The target is a peptidoglycan recognition protein family domain-containing protein.

Target sequence: MKEIIIHCAATPNGKHFTAKDIHDWHLERGWSGIGYHYVIRVDGVLEVGRPEYWTGAHAKGHNTGSIAICLIGTDKYNLDQWSILKKLLTKLSAKYIGAKIIGHNEISNKSCPGFDVQEWLQKEFYKKA

Starting binder: YNLLRLKYMKQFVARLRELLSQKGVELSTPQLEQFFEYAKMVNEGKKPSSRQIEKLAREIVPQHVQ

This is the structural model for those sequences.
Amino acid sequence: MKEIIIHCAATPNGKHFTAKDIHDWHLERGWSGIGYHYVIRVDGVLEVGRPEYWTGAHAKGHNTGSIAICLIGTDKYNLDQWSILKKLLTKLSAKYIGAKIIGHNEISNKSCPGFDVQEWLQKEFYKKA
Amino acid sequence: YNLLRLKYMKQFVARLRELLSQKGVELSTPQLEQFFEYAKMVNEGKKPSSRQIEKLAREIVPQHVQ
């Protein structure tokens, strides 16, 4: 596993959606179902989406060897979502030693996930006491 | 931990492992548990049916020569 890639669902900030909603949307696009491995809901629930055994469908040229995390929203997330993201990244980084954590906007011209992931990592994830 | 959910997960894992083994595929218990969570999500939180498990087993085995 080479990369952990953070996405957003591009849904209205604060509006509730589930992994099943994304799964249905991706089916409607003609895909085999949800392309993200994890979904972080606005109600503070982490859902498993696409099993890690299967290659995701979330970033052209970066699906192989990556894990996709989807934050429900566009560019504003609540404290529960940030807390879950941090815990999930801790677990995945321990599982996949050497995997780089990046935002979708670092490998595309899209604004997704609506924040500077590297800046957030330095301030909030790698922060020392 | 919900005892009923644990029971359904164990039944699911056992059945899926059996079906995959018939095709020469061996997955770890954590991998099979993640497929249970996926199947449950697809089924809107309800227990996956036998038919759904069989379909999932076919989807896990690569189909390059069908």

All structures and binding effects here are computed, not measured.

## Design 1

E59→Y/I60→L would impair the binder's recognition of the target. True?

Prediction: True, recognition would be greatly impaired. In the starting binder, which is the first baseline, both residues sit in helix 3. E59 rests against target W54, and I60 against target Y53 and W54. The variant cannot be placed reliably on the target. Reshaping the surface that meets these rings may spoil the fit, though neither substitution can be blamed alone.

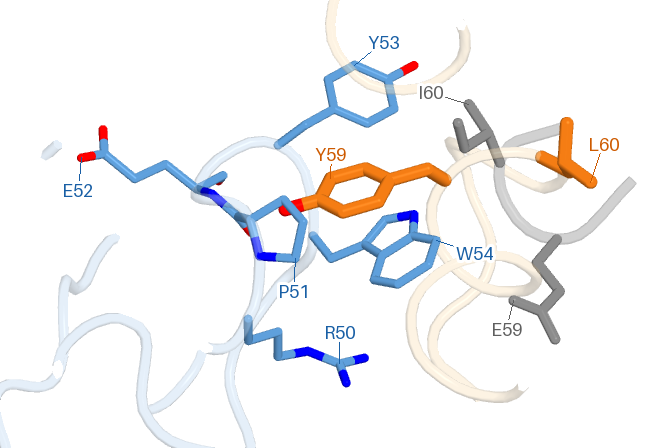
I60→L/E59→Y laid onto the baseline pose, with old side chains gray, new ones orange and target residues R50 to W54 blue. These views use one predicted model apiece and draw its polar contacts as dashes; a bond that most other predictions lack is treated as absent in the text.

## Design 2

What is Y38→M/M41→R/E59→D likely to do to binding?

Prediction: Likely diminish it sharply. In helix 2, binder Y38 lies against target H23, P51 and W54, while M41 meets target A19, K20, H23 and G49. The substitutions remove a ring, put a charge in place of a nonpolar side chain and shorten residue 59. No dependable complex emerges, plausibly because this packing is disrupted.

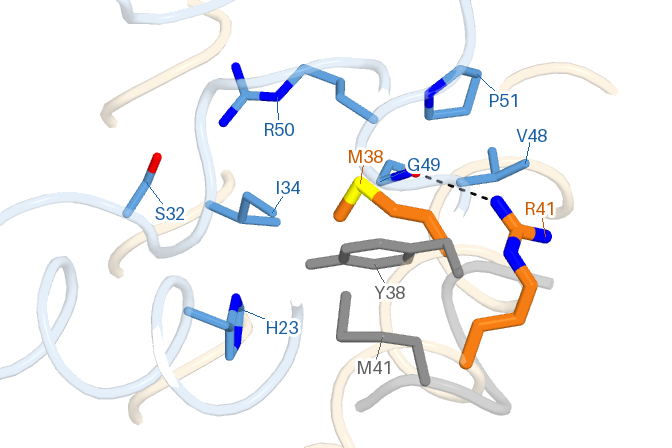
Y38→M/M41→R with target H23, G49, P51 and their neighbors.

## Design 3

Does E26→D/E59→K/Q63→Y hurt binding?

Prediction: Yes, it is expected to hurt. Of these binder residues, only E59 has a steady partner in the baseline, target W54. Reversing its charge could be the cost, but the variant's position is too uncertain for contacts to tell.

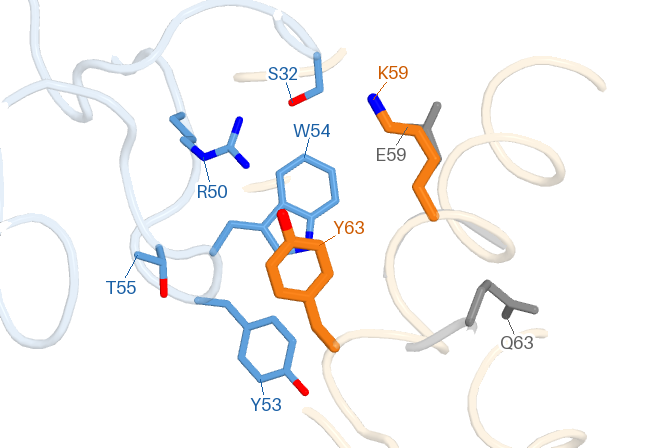
Q63→Y/E59→K laid onto the baseline pose, with target residues including Y53, W54 and T55.

## Design 4

Should I expect M41→S/E44→F to boost binding?

Prediction: No, expect a steep decline. Serine is probably too small to cover the target patch that M41 occupies. In the binder loop after helix 2, phenylalanine replaces an acid that suits the positive charge of target K20. No reliable binding arrangement is found.

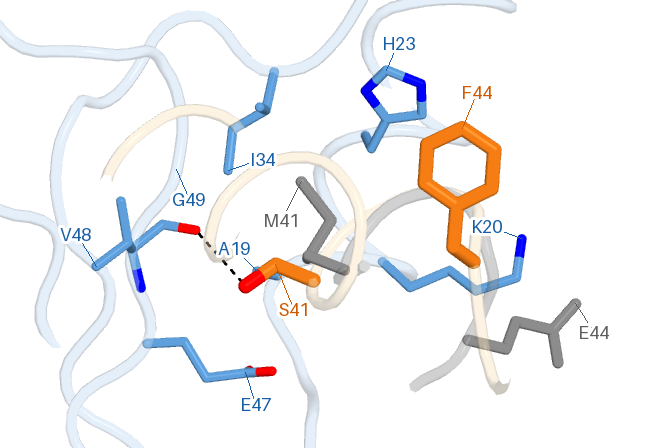
M41→S/E44→F with the target surface around A19, K20 and H23.

## Design 5

Y1→Q/P30→E would impair recognition of the target. True?

Prediction: Not true; recognition would improve. P30, in binder helix 2, has no lasting target contact, whereas E30 forms a salt bridge with target K95. Binder residue 1 has no steady partner in either form, so the new charge pair is the likelier explanation, although it is not tested alone. Both substitutions enter the baseline.

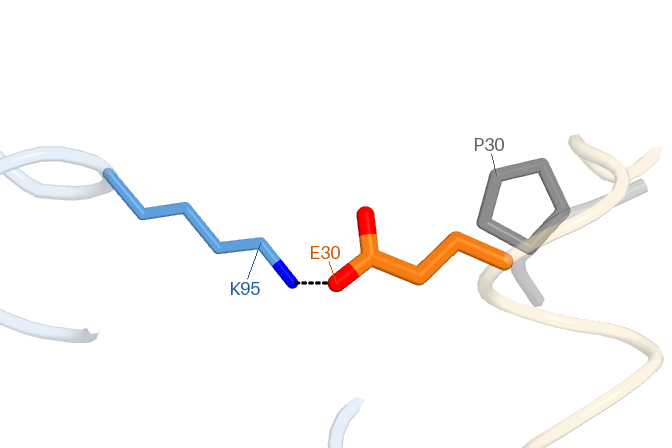
P30→E with target K95.

## Design 6

What is V42→M/E59→M/V61→I likely to do to binding?

Prediction: Likely diminish it. Binder residue 42, in helix 2, still meets target H23, residue 59 still meets target W54, and residue 61 stays out of steady contact. Binder Y38 even gains a contact with target R50. The contacts do not explain the decline.

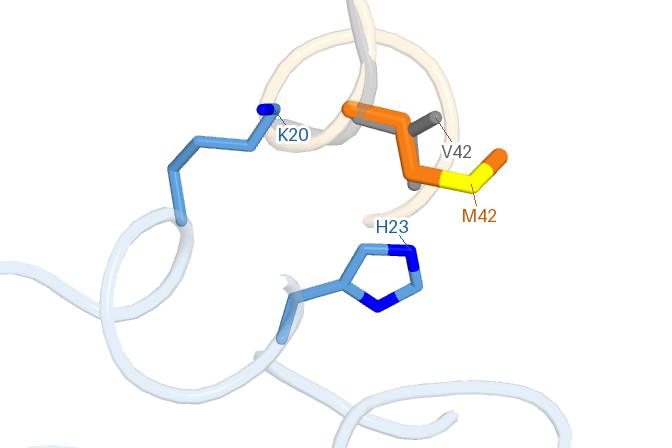
V42→M with target K20 and H23.

## Design 7

Does V42→Y/E44→Q hurt binding?

Prediction: Yes, modelled binding suffers badly. In this baseline, binder E44 forms a salt bridge with target K20, which neutral glutamine cannot reproduce. Tyrosine may also be too bulky where the compact V42 meets target H23. Both remain inferences, as the variant has no well-defined place on the target.

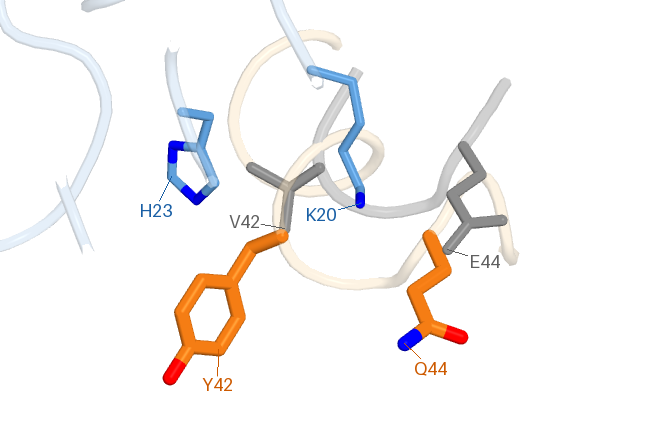
V42→Y/E44→Q with target K20 and H23.

## Design 8

Should I expect M41→L/V42→M to boost binding?

Prediction: No, expect a large decline. Binder L41 keeps target A19 and K20 but misses H23, which M42 only grazes. Binder Y38 also leaves H23, and E59 leaves target W54. New contacts from binder Y38 to target R50 and binder H64 to target Y53 do not compensate. Helix 2 seems to need particular shapes around H23, beyond nonpolar character.

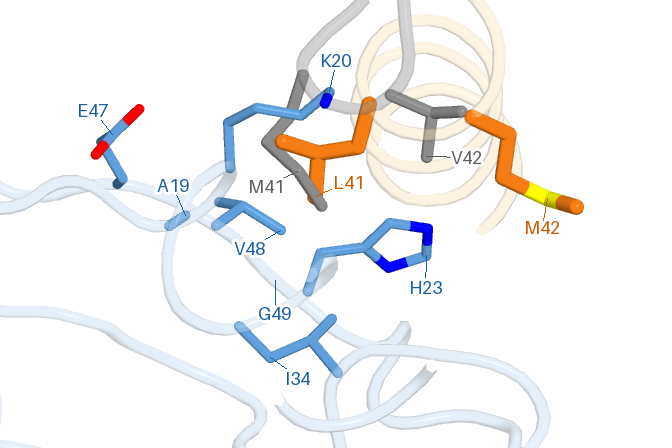
M41→L/V42→M with the target surface around A19, K20 and H23.

## Design 9

M41→E/L56→T/I60→R would impair recognition of the target. True?

Prediction: True, and severely. Binder M41 covers target A19, K20 and H23, while L56 and I60 in helix 3 lean on target W54, with I60 also reaching Y53. All become polar or charged, and such groups are costly to shield from water. That may be why no convincing complex is modelled.

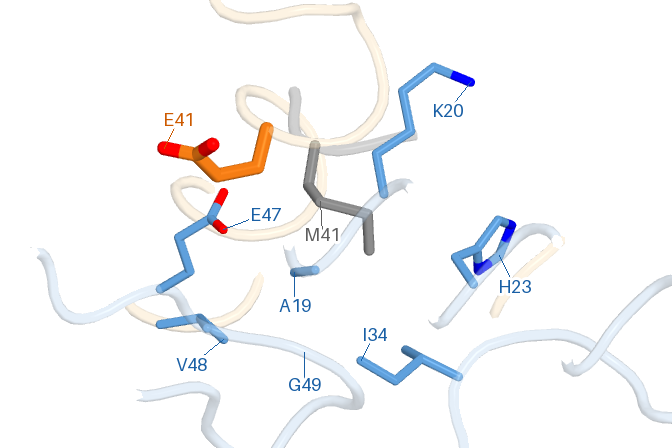
M41→E with target A19, K20, H23 and their neighbors.

## Design 10

What is Q34→F/M41→E likely to do to binding?

Prediction: Likely diminish it greatly. Binder Q34, in helix 2, hydrogen-bonds to target Y38 and E52, including the E52 backbone, and lies against target V48 and P51. A phenylalanine side chain cannot make those bonds, and E41 again puts charge at a packing position. Either could explain why the variant cannot be positioned with confidence.

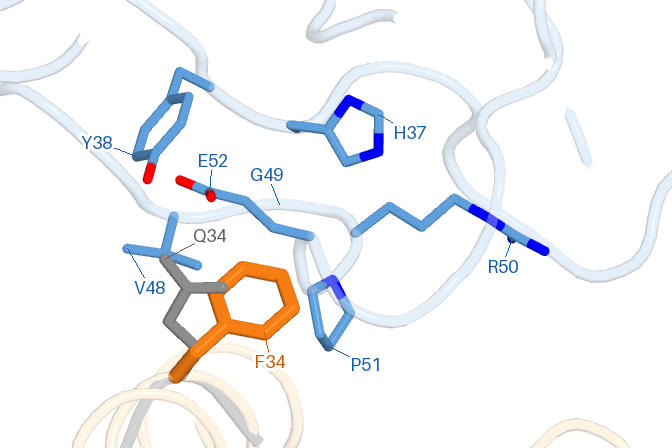
Q34→F laid onto the baseline pose, with target residues including Y38, V48, P51 and E52.

## Design 11

Does Q31→A/Q34→Y/V42→E hurt binding?

Prediction: Yes, a heavy loss is expected. Binder Q31 only brushes target Y53, so it has little contact to lose. Tyrosine can hydrogen-bond, but probably not with the geometry of the Q34 amide, and E42 brings charge where valine met target H23. With no trustworthy complex, these effects cannot be separated.

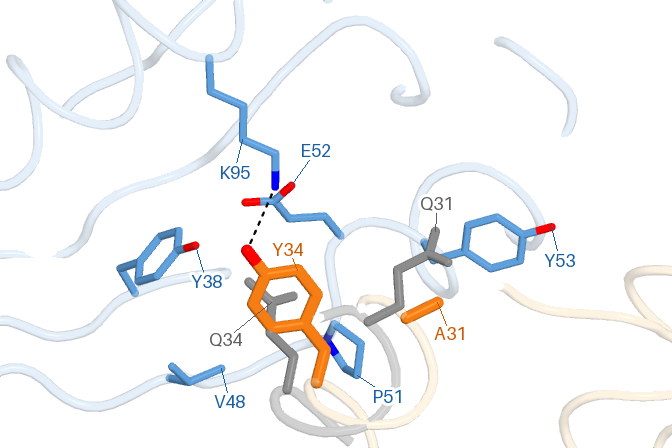
Q34→Y/Q31→A with target residues including Y38, E52 and Y53.

## Design 12

Should I expect K40→M/Q63→Y/V65→N to boost binding?

Prediction: Yes, a boost is likely. Unlike Q63, binder Y63 in helix 3 engages the target, lying against Y53 and W54 and hydrogen-bonding to T55 and the backbones of Y53 and T55. Binder H64 gains a hydrogen bond to target Y53, while E59 lets go of target W54 and I60 of target Y53. Binder residues 40 and 65 have no steady contact before or after.

Y63 is the likeliest contributor, though it is not isolated. It also appears in design 3, which suggests that its companions there, or the different baseline, account for that decline. All three substitutions enter the baseline.

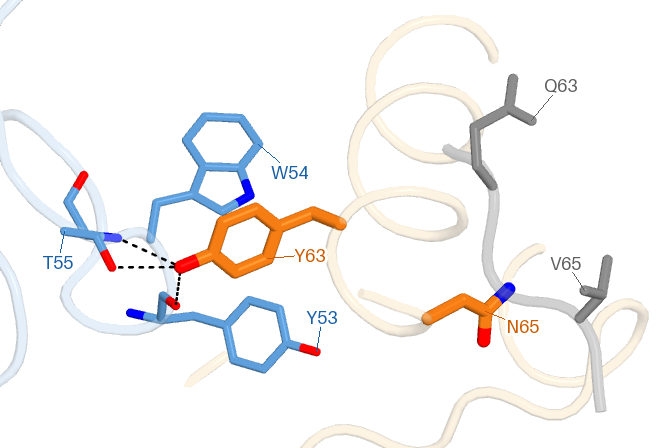
Q63→Y/V65→N with target Y53, W54 and T55, the old binder laid onto the new pose.

## Design 13

L27→I/Q31→V would impair recognition of the target. True?

Prediction: True, recognition would be much poorer. Binder loop residue 27 still meets target Y53, and V31 touches that ring more fully than Q31 does. However, binder Q34 loses its hydrogen bond to target Y38 and its contact with target P51. The new side chains, both branched near the backbone, may nudge helix 2 out of position.

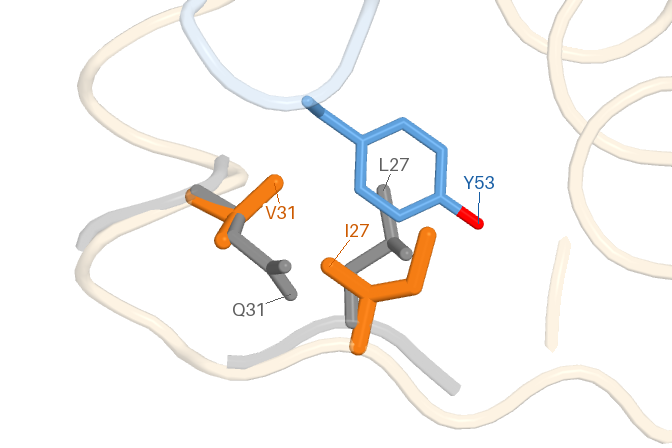
L27→I/Q31→V with target Y53.

## Design 14

What is L27→A/M41→F likely to do to binding?

Prediction: Likely diminish it by a wide margin. Alanine is probably too short to reach target Y53 as binder L27 does. A rigid ring may not fit where the flexible M41 settles among target A19, K20, H23 and G49. The variant's placement remains unresolved.

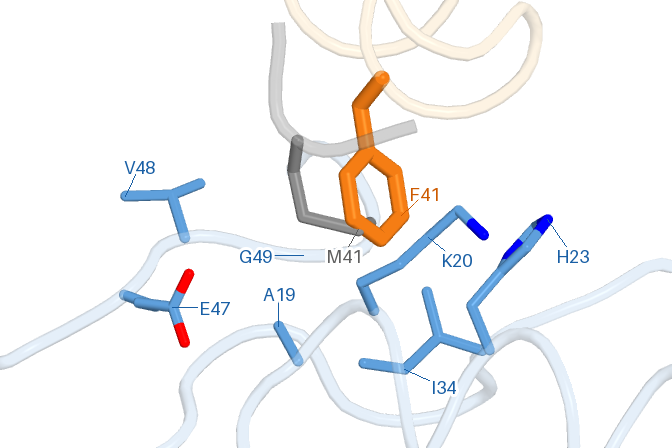
M41→F with the target surface around A19, K20, H23 and G49.

## Design 15

Does F35→I/Y63→L hurt binding?

Prediction: Yes, computed binding falls steeply. Binder F35, in helix 2, spans target P51, Y53 and W54, but I35 reaches only P51. L63 keeps target W54 but has no hydroxyl for hydrogen bonding. The bonds from binder Q34 to target Y38 and binder H64 to target Y53 also go, although binder Q31 closes in on Y53. These smaller side chains appear unable to stand in for the pair of rings.

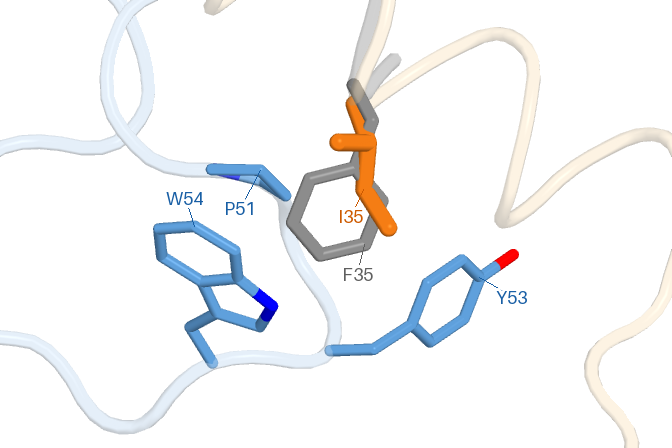
F35→I with target P51, Y53 and W54.

## Design 16

Should I expect F35→D/M41→L to boost binding?

Prediction: No, expect a sharp decline. Binder D35 touches and hydrogen-bonds to target Y53 but gives up P51 and W54. L41 loses target H23 and G49, V42 loses H23 too, and Y63 loses its bonds to the target backbone. Binder E30 also comes near the like-charged target E52. Added contacts from binder Q31 to target Y53 and binder Q34 to target V48 apparently cannot offset so broad a loss.

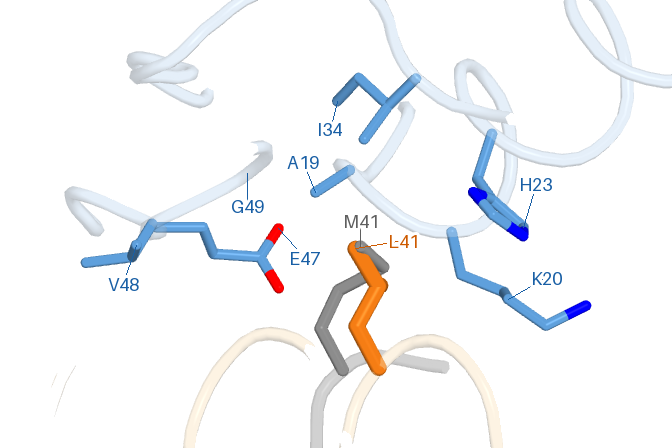
M41→L with target A19, K20, H23, G49 and their neighbors.

## Which design comes out best?

Design 12 carries Y1→Q/P30→E/K40→M/Q63→Y/V65→N and is predicted to bind far better than the starting binder.

Its sequence: QNLLRLKYMKQFVARLRELLSQKGVELSTEQLEQFFEYAMMVNEGKKPSSRQIEKLAREIVPYHNQ

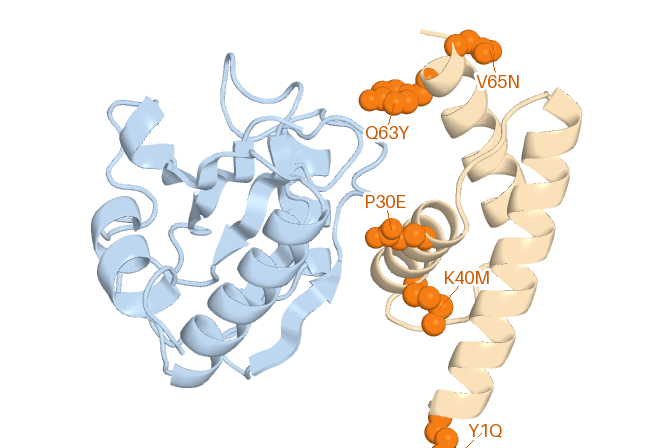
The whole final complex, with the target pale blue, the binder pale orange and side chains that differ from the start as orange spheres.

## What does this target want from a binder?

The predictions favor aromatic and nonpolar cover for the target loop from P51 to T55. Binder F35, Y38 and Y63 supply the rings, supported by L27 and I60. Around target H23, they favor a flexible methionine at binder position 41 and a compact valine at 42.

The favored polar contacts are hydrogen bonds from binder Q34 to target Y38 and E52, from binder Y63 to target Y53 and T55, and from binder H64 to target Y53. Acidic side chains at binder positions 30 and 44 suit target K95 and K20, respectively.

Because substitutions come in groups, the cautions for single positions are inferences. The predictions disfavor rings at binder position 34, smaller side chains at 35, the paired branched substitutions at 27 and 31, and polar or charged groups in place of nonpolar packing. Every design that replaces M41, V42 or E59 fares worse, even with a chemically similar residue, although contacts offer little explanation for E59.